# A nanobody against a bacterial DUF2442 domain

The surface that this nanobody covered on its target, a bacterial DUF2442 domain-containing protein, consisted mainly of β-strands near the N-terminus, bordered by a helix and a C-terminal loop. It mixed exposed hydrophobic side chains with charged and polar ones.

Target sequence: MLHLIDAKYVSDYRIWVSFDDGSDGVVNLSNLLKGPIFEPLKEFDQFKAFTVDPELETVVWSNGADLAPEFLKAHLEPNH

Starting nanobody: QVQLQESGGGLVQPGGSLRLSCAASGDISSFYLSGWYRQSPGKQRELVATIITTANGDHVYSVKGRFTISRENAKNAWYLQMNSLKPEDTGVYYCHAADESLGESWGQGTQVTVSS

Modelled complex:
């Protein structure tokens, strides 16, 4: 089971994430914030207000939105 | 807020190299992100390179292809080495930083032109 270890705001709608399998990278969420719970996160002050929840072991925003670690890993930006 | 200033841009032939420098006005040792973006006319800014300091103190480097990034805390600076430049690398290059307490900072940009 994949768990998120760390997350940092990068810029715009980008966050950097790292996982317990040793992988890491940047996810650009600008086109992935879809649906009623994610719409408020298009405001940058809301978007930046995330934490890594110690029980869910993933990123959680202040409004209760979260994204699964597998979803984040599947959308990591390539380094090429 | 720390101020950032880019230097080292200019006109270069395809296949050439440039080294960009980002000078910070203060101590950068607490920055968890040091990076470079570029923006071509009519396009959104794209991420070119980052150095990220993880929660456990490790440094993670991420760069596009032909480029490398380095950081010198003692000089309050970080660098983008660009090799084998192509016309599509033309754009304004911005340095960027983030700190847990101070937030993010951007430079004013330096023009890189790779002429055919």
């Amino acid at each position: 089971m994949l768990h998120l270890i760390d997350a940092k705001y990068v810029s715009d709608y980008r966050i950097w994430v790292s996982f317990d399998d040793g992988s890491d990278g940047v996810v650009n969420l600008s086109n992935l914030l879809k649906g009623p719970i994610f719409e408020p996160l298009k405001e940058f002050d809301q978007f930046k207000a995330f934490t890594v929840d110690p029980e869910l072991e993933t990123v959680v925003w202040s409004n209760g939105a979260d994204l699964a670690p597998e979803f984040l890993k599947a959308h990591l930006e390539p380094n090429h | 807020q720390v101020q950032l200033q880019e230097s080292g841009g200019g006109l270069v032939q395809p296949g050439g190299s440039l080294r960009l420098s980002c000078a910070a006005s203060g101590d950068i040792s607490s920055f968890y992100l040091s990076g470079w973006y570029r923006q071509s006319p009519g396009k959104q800014r794209e991420l070119v390179a980052t150095i990220i300091t993880t929660a456990n103190g490790d440094h993670v480097y991420s760069v596009k292809g032909r480029f490398t990034i380095s950081r010198e805390n003692a000089k309050n600076a970080w660098y983008l080495q660009m090799n084998s430049l192509k016309p599509e690398d033309t754009g304004v290059y911005y340095c960027h930083a983030a700190d847990e307490s101070l937030g993010e900072s951007w430079g004013q940009g330096t023009q890189v032109t790779v002429s055919s």

All structures and all gains or losses in binding described here came from computation, and none was checked by experiment. Residues are numbered sequentially along each chain, without an antibody numbering scheme.

At the start, the binder's CDR1 lay over target K8, Y9 and V10, and CDR2 met target D6 and W16. CDR3 formed salt bridges with target K8 and K48, while the framework reached target S11, D12, V26 and N79. Each variant was made from the parent sequence, meaning the best design up to that point, and compared with it.

## The CDR loops along the target's strands

The first variant combined Y32R and L33F in CDR1 with T54S in CDR2, and it ranked lower than the parent. Binder Y32 had rested against target K8 and Y9 and hydrogen-bonded to the Y9 backbone, while L33 had covered target V10 and T54 had met target W16. The variant could not be placed reliably on the target, and the loss could not be assigned to any one change.

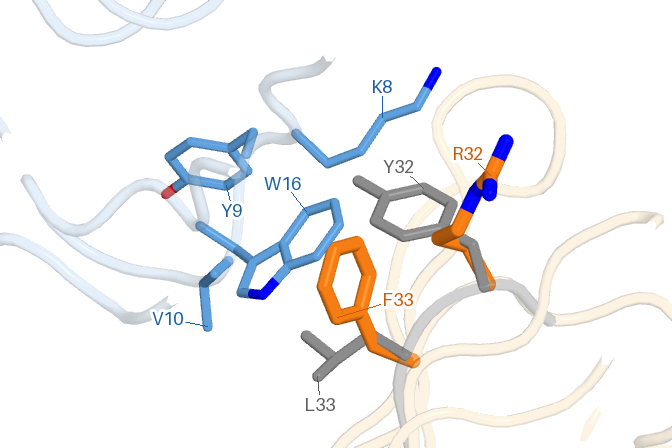
Binder changes L33F and Y32R near target K8, Y9, V10 and W16, with old side chains in gray, new ones in orange and target residues in blue. Throughout, dashed lines are the polar contacts of just the one model drawn; the description keeps to bonds found in a majority of the models.

A55K, in CDR2, gave a predicted gain. The alanine had contributed only a backbone hydrogen bond to target D6. Lysine kept that bond, lay along target I5 and D6, and added a hydrogen bond to the I5 backbone. Its length probably helped it reach strand surface that a methyl group could not. K55 entered the parent sequence.

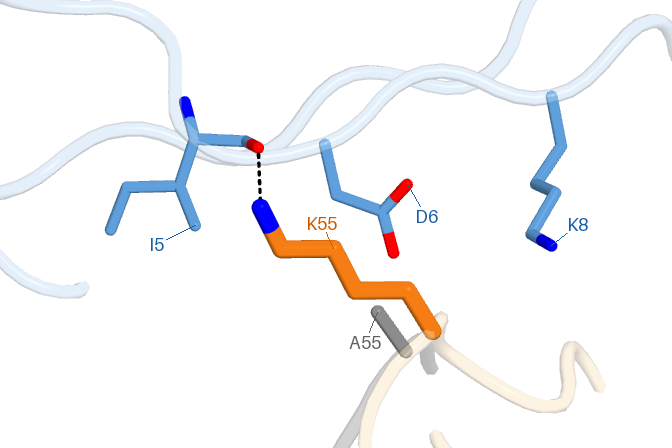
A55K beside target I5, D6 and K8.

With Y32F in CDR1, predicted binding was much weaker, and no dependable pose emerged. Phenylalanine retains the tyrosine ring but lacks its hydroxyl. The result suggested that ring contact with target K8 and Y9 was insufficient without the hydrogen bond to the Y9 backbone.

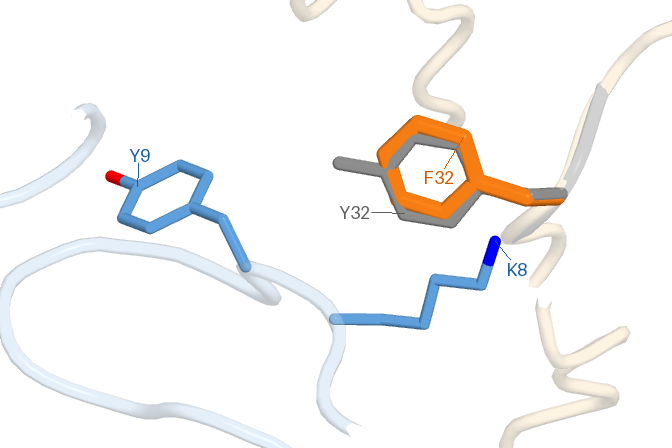
Y32F near target K8 and Y9, with the variant laid onto the parent's pose.

E100W, in CDR3, produced a large predicted loss. The glutamate had formed a salt bridge with target K8, whereas the tryptophan variant had no well-defined placement. The change removed a charge and added a bulky ring at once, so this variant alone could not distinguish the two effects.

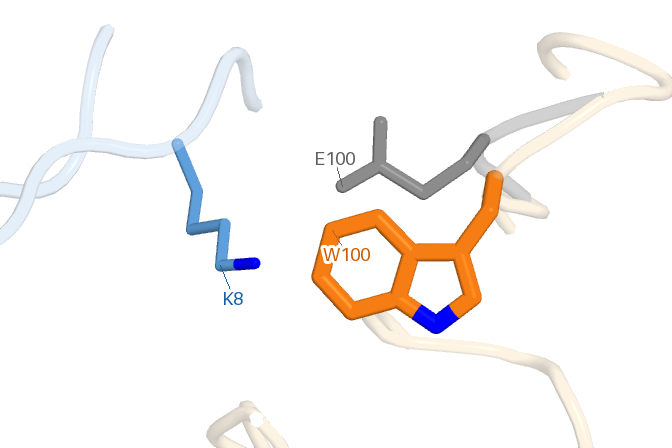
E100W near target K8, with the variant superimposed on the parent's pose.

The modelled interface improved with N56R in CDR2. The asparagine had no consistent target contact, and the arginine only grazed target I5, but the whole binder shifted. Binder H59 came against target W16, Y61 met target V26, and the V60 backbone hydrogen-bonded to target N79. Meanwhile, K55 lost both hydrogen bonds and its contact with D6. The gain therefore seemed to come from the new seating more than from the arginine's own contact. R56 was carried forward.

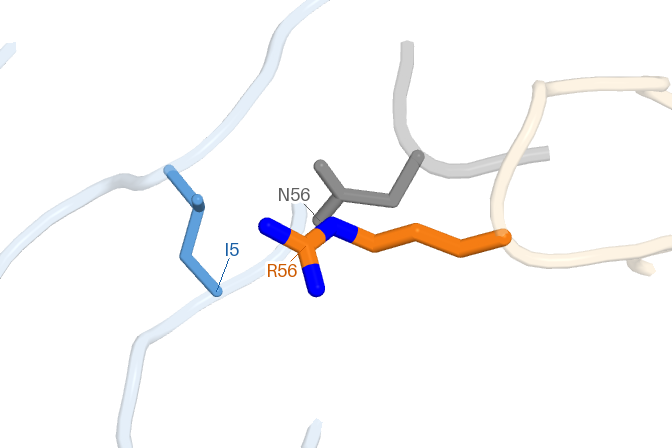
N56R near target I5, with the old binder laid onto the new pose.

T54S, now made alone in CDR2, left the ranking essentially unchanged. Serine met target W16 as threonine had, suggesting that the threonine methyl contributed little. The parent kept T54.

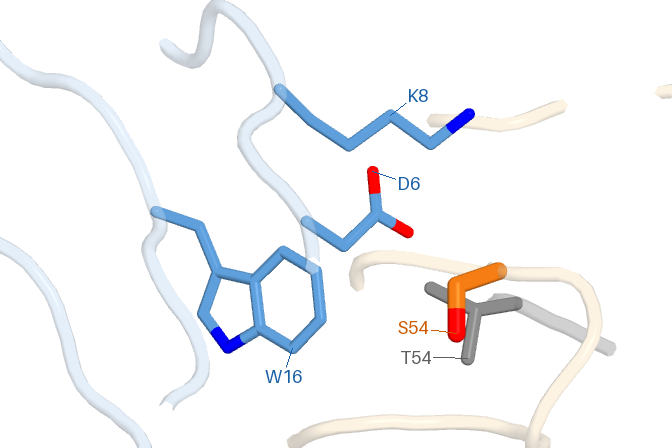
T54S beside target D6, K8 and W16.

## Around target K8 and W16

Combining Y32D, I52Y and E100D, one change in each CDR, made predicted binding much weaker. All three original side chains had contacted target K8, and I52 had also rested on target W16. Although aspartates might seem suitable partners for a lysine, the variant found no reliable pose. Shortened side chains or the added bulk at position 52 could have been responsible.

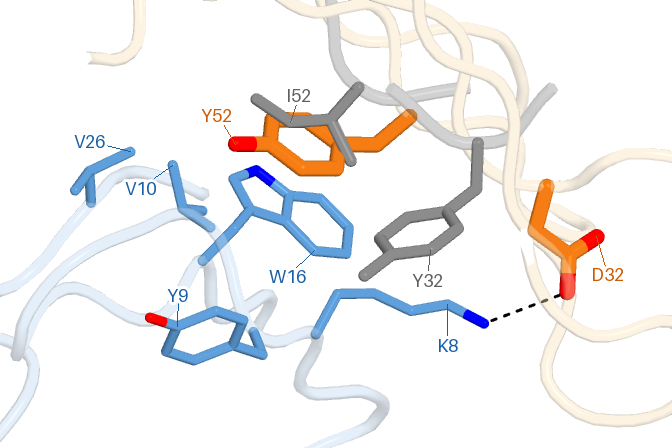
I52Y and Y32D among target K8, Y9, V10, W16 and V26.

Y32E, in CDR1, ranked lower. The glutamate formed a salt bridge with target K8, but the bond to the Y9 backbone disappeared, as did binder E100's own bridge to K8. A backbone bond between binder S62 and target H80 was also lost, while binder Y61 gained contact with target R14. In effect K8 had exchanged acidic partners, which apparently did not compensate for the missing tyrosine.

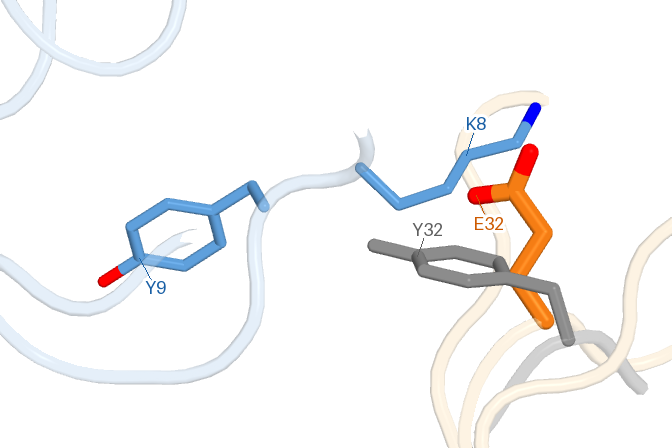
Y32E beside target K8 and Y9.

E100S made no appreciable difference to predicted binding, and the parent was retained. The serine in CDR3 had no lasting target contact, so the bridge to target K8 appeared dispensable. Exposed salt bridges often contribute little because water already solvates both charges well. In this light, the loss with E100W more likely reflected the large ring.

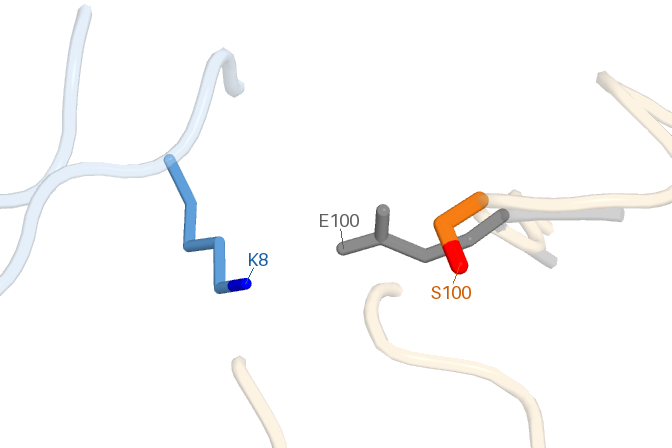
E100S near target K8.

I52V, in CDR2, ranked about level with the parent and was not adopted. Valine is one carbon smaller than isoleucine but shares its β-branched shape, and it preserved the contacts with target K8 and W16.

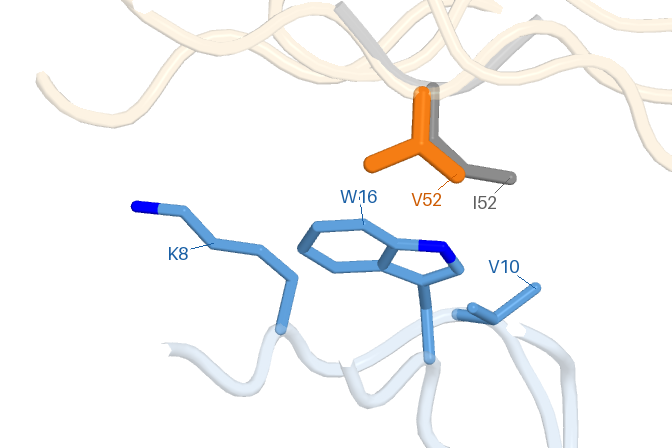
I52V among target K8, V10 and W16.

The modelled interface deteriorated sharply with T54I in CDR2. Isoleucine still touched target W16, so the contacts did not explain the loss. Given that threonine and serine were interchangeable, this site near target D6 may have needed a small, polar side chain.

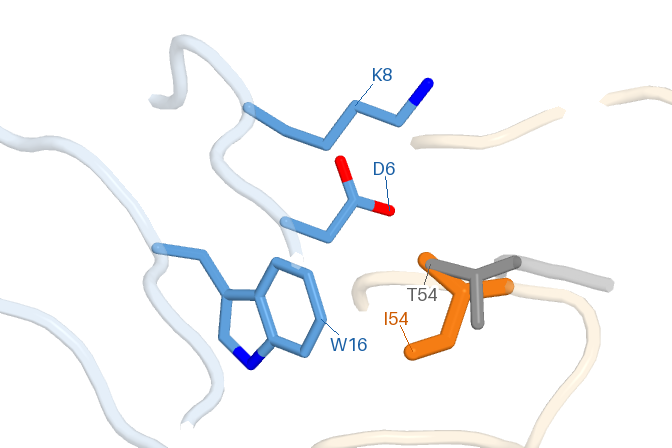
T54I beside target D6, K8 and W16.

## Target Y9, V10 and their neighbours

A variant carrying S30K in CDR1, T54S in CDR2 and L102F in CDR3 brought a predicted gain. Position 30 had no persistent target contact before or after, and S54 remained against target W16. F102 lay against target Y9 and the helix residue K48, where leucine had made no stable contact.

Elsewhere, binder L47 replaced Y37 against target S11, binder Y61 gained contact and a hydrogen bond with target R14, and the bond from binder S62 to target H80 was lost. F102 was a plausible source of the gain, since a flat ring suits both a tyrosine and the aliphatic stem of a lysine, but it was never tested alone. All three changes entered the parent sequence.

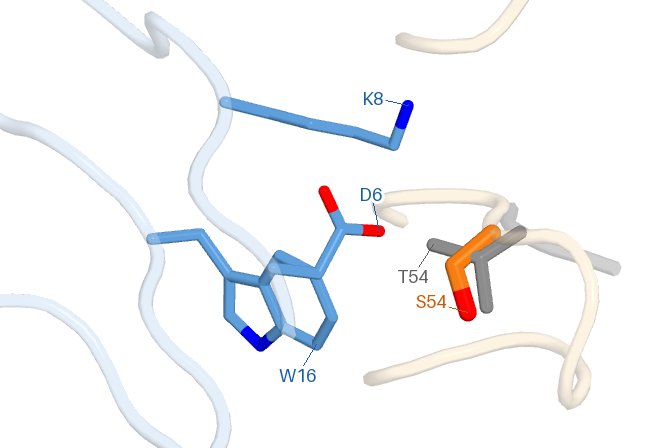
T54S, one of this variant's three changes, beside target D6, K8 and W16.

Y32R, made alone in CDR1, ranked far lower. Arginine only brushed target K8, a residue of like charge, and did not reproduce the tyrosine's contacts with Y9. Binder E100 also lost its bridge to K8, and F102 left target Y9 and K48. Y32 thus appeared to help hold CDR3 against the target as well.

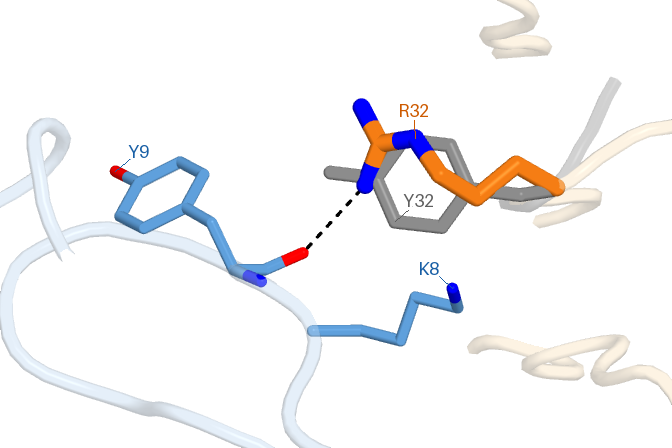
Y32R beside target K8 and Y9.

Predicted binding was far weaker with L33K in CDR1. Leucine had made a hydrophobic contact with target V10, and the lysine variant could not be positioned with confidence. Placing a charge against a nonpolar side chain probably cost hydration without providing a partner in return.

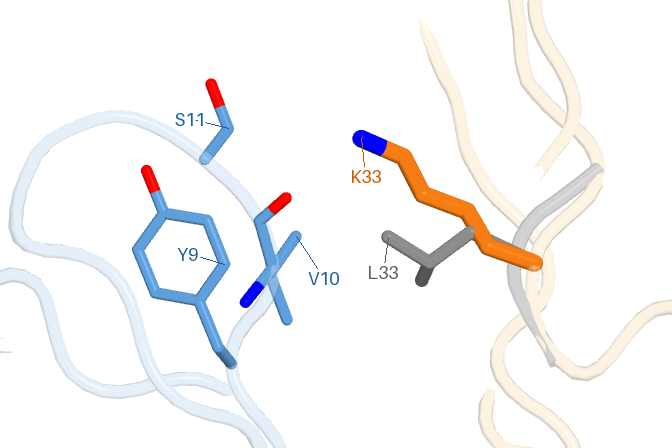
L33K near target Y9, V10 and S11, with the variant laid onto the parent's pose.

I52P, in CDR2, also caused a large predicted loss. In this parent, isoleucine touched target K8, V10 and W16, whereas the proline variant had no convincing pose. Proline lacks a backbone NH and restricts the chain's geometry, so it may have distorted CDR2 as well as removing those contacts.

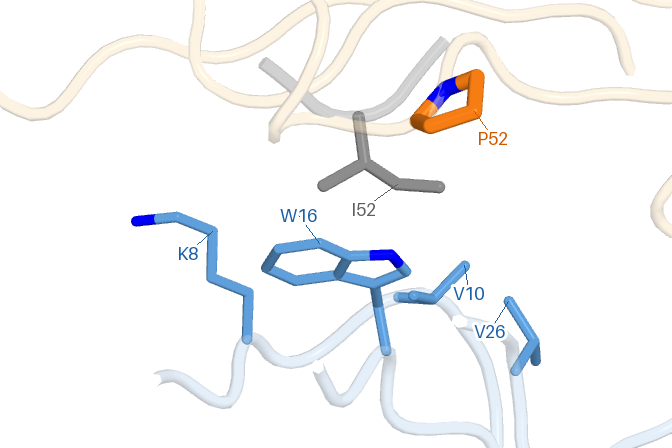
I52P near target K8, V10, W16 and V26, with the variant overlaid on the parent's pose.

With Y32F in CDR1 and E100G and F102S in CDR3, the modelled interface deteriorated greatly. F32 lay against target K8 and W16, having lost the contact and hydrogen bond with Y9. G100 and S102 no longer engaged the target, and binder I52 left K8. A new contact between binder R56 and target G22 evidently did not offset this. Because Y32F had already caused a large loss alone, the variant could not establish how much F102 mattered.

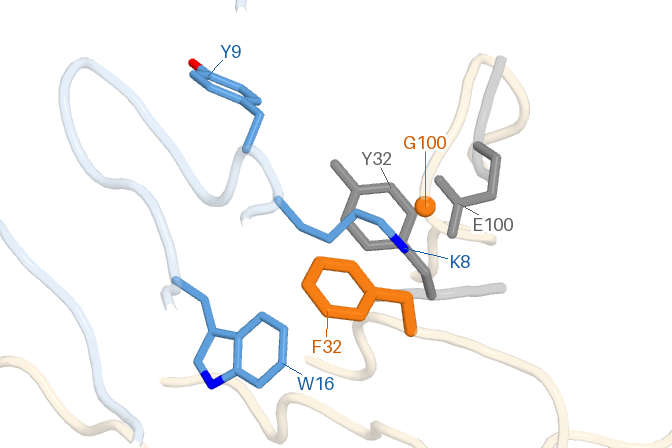
Y32F and E100G near target K8, Y9 and W16.

I52L, in CDR2, ranked lower than the parent. Leucine kept target K8 and W16 but lost V10, and binder L47 came away from target S11. Leucine has the same volume as isoleucine but branches one carbon farther out. Since valine had been tolerated in the previous parent, β-branching seemed more important here than size.

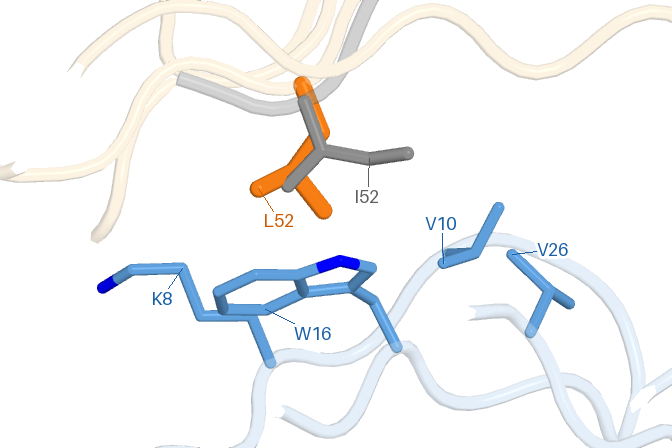
I52L among target K8, V10, W16 and V26.

Y32E, repeated in CDR1 of the newer parent, gave a large predicted loss. This time the glutamate made no sustained contact, even with target K8. As with Y32R, binder E100 lost its salt bridge and F102 lost target Y9 and K48. The penalty may have exceeded that of the earlier Y32E because more of the interface now depended on the tyrosine.

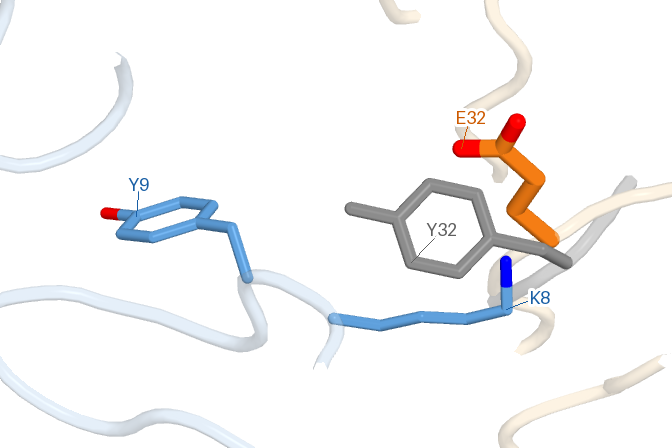
Y32E in the newer parent, near target K8 and Y9.

S54N, in CDR2, left predicted binding about the same. Asparagine kept the contact with target W16 and added a hydrogen bond to target D6, and binder S62 regained its backbone bond with target H80. However, hydrogen bonds from binder H59 to target D24 and from Y61 to target R14 were lost, as was L47's contact with S11. These effects appeared to cancel, and the parent kept S54.

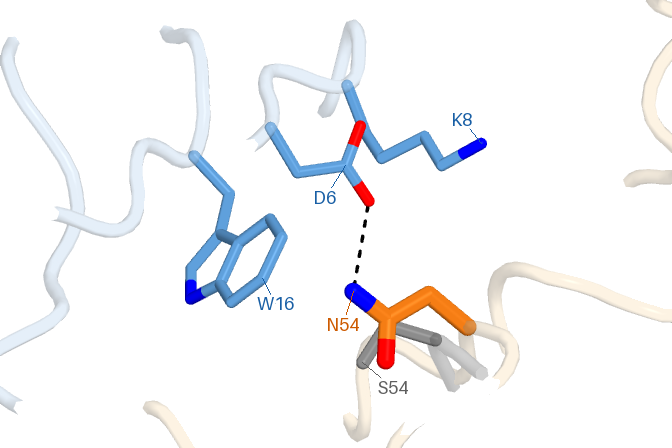
S54N beside target D6, K8 and W16.

## The whole interface

The best design carried S30K, T54S, A55K, N56R and L102F. It ranked far higher than the starting nanobody, and its interface was predicted with confidence.

Final nanobody: QVQLQESGGGLVQPGGSLRLSCAASGDISKFYLSGWYRQSPGKQRELVATIITSKRGDHVYSVKGRFTISRENAKNAWYLQMNSLKPEDTGVYYCHAADESFGESWGQGTQVTVSS

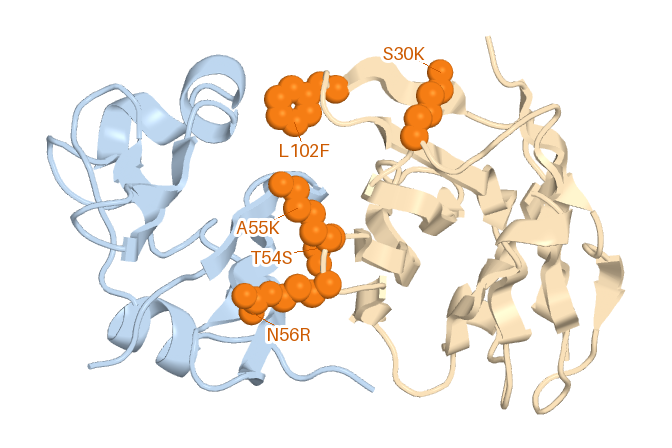
The final complex, with the target in pale blue, the binder in pale orange and the side chains that differ from the start as orange spheres.

The predictions favored a binder that covered target K8, Y9, V10 and W16 with closely fitting side chains. Position 32 called for tyrosine, whose ring lay on K8 and Y9 and whose hydroxyl could bond to the Y9 backbone. Leucine suited position 33 over V10, and a β-branched hydrophobic residue, isoleucine or valine, suited position 52. Position 54 accepted the small polar residues serine, threonine and asparagine.

At the edges, the favored design placed F102 against target Y9 and K48, although its separate contribution remained uncertain. K55 and R56 each gave a predicted gain when introduced, yet neither was among the final interface's steady contacts. Binder H59, V60, Y61 and S62, which were never varied, extended the interface to target R14, D24, V26, E77 and N79. The salt bridge from binder E100 appeared optional.

The predictions argued against phenylalanine or a charged residue at position 32, lysine at 33, proline or leucine at 52, isoleucine at 54 and tryptophan at 100. On this surface, they favored preserving shape and the hydrogen bond to the Y9 backbone over adding charge pairs.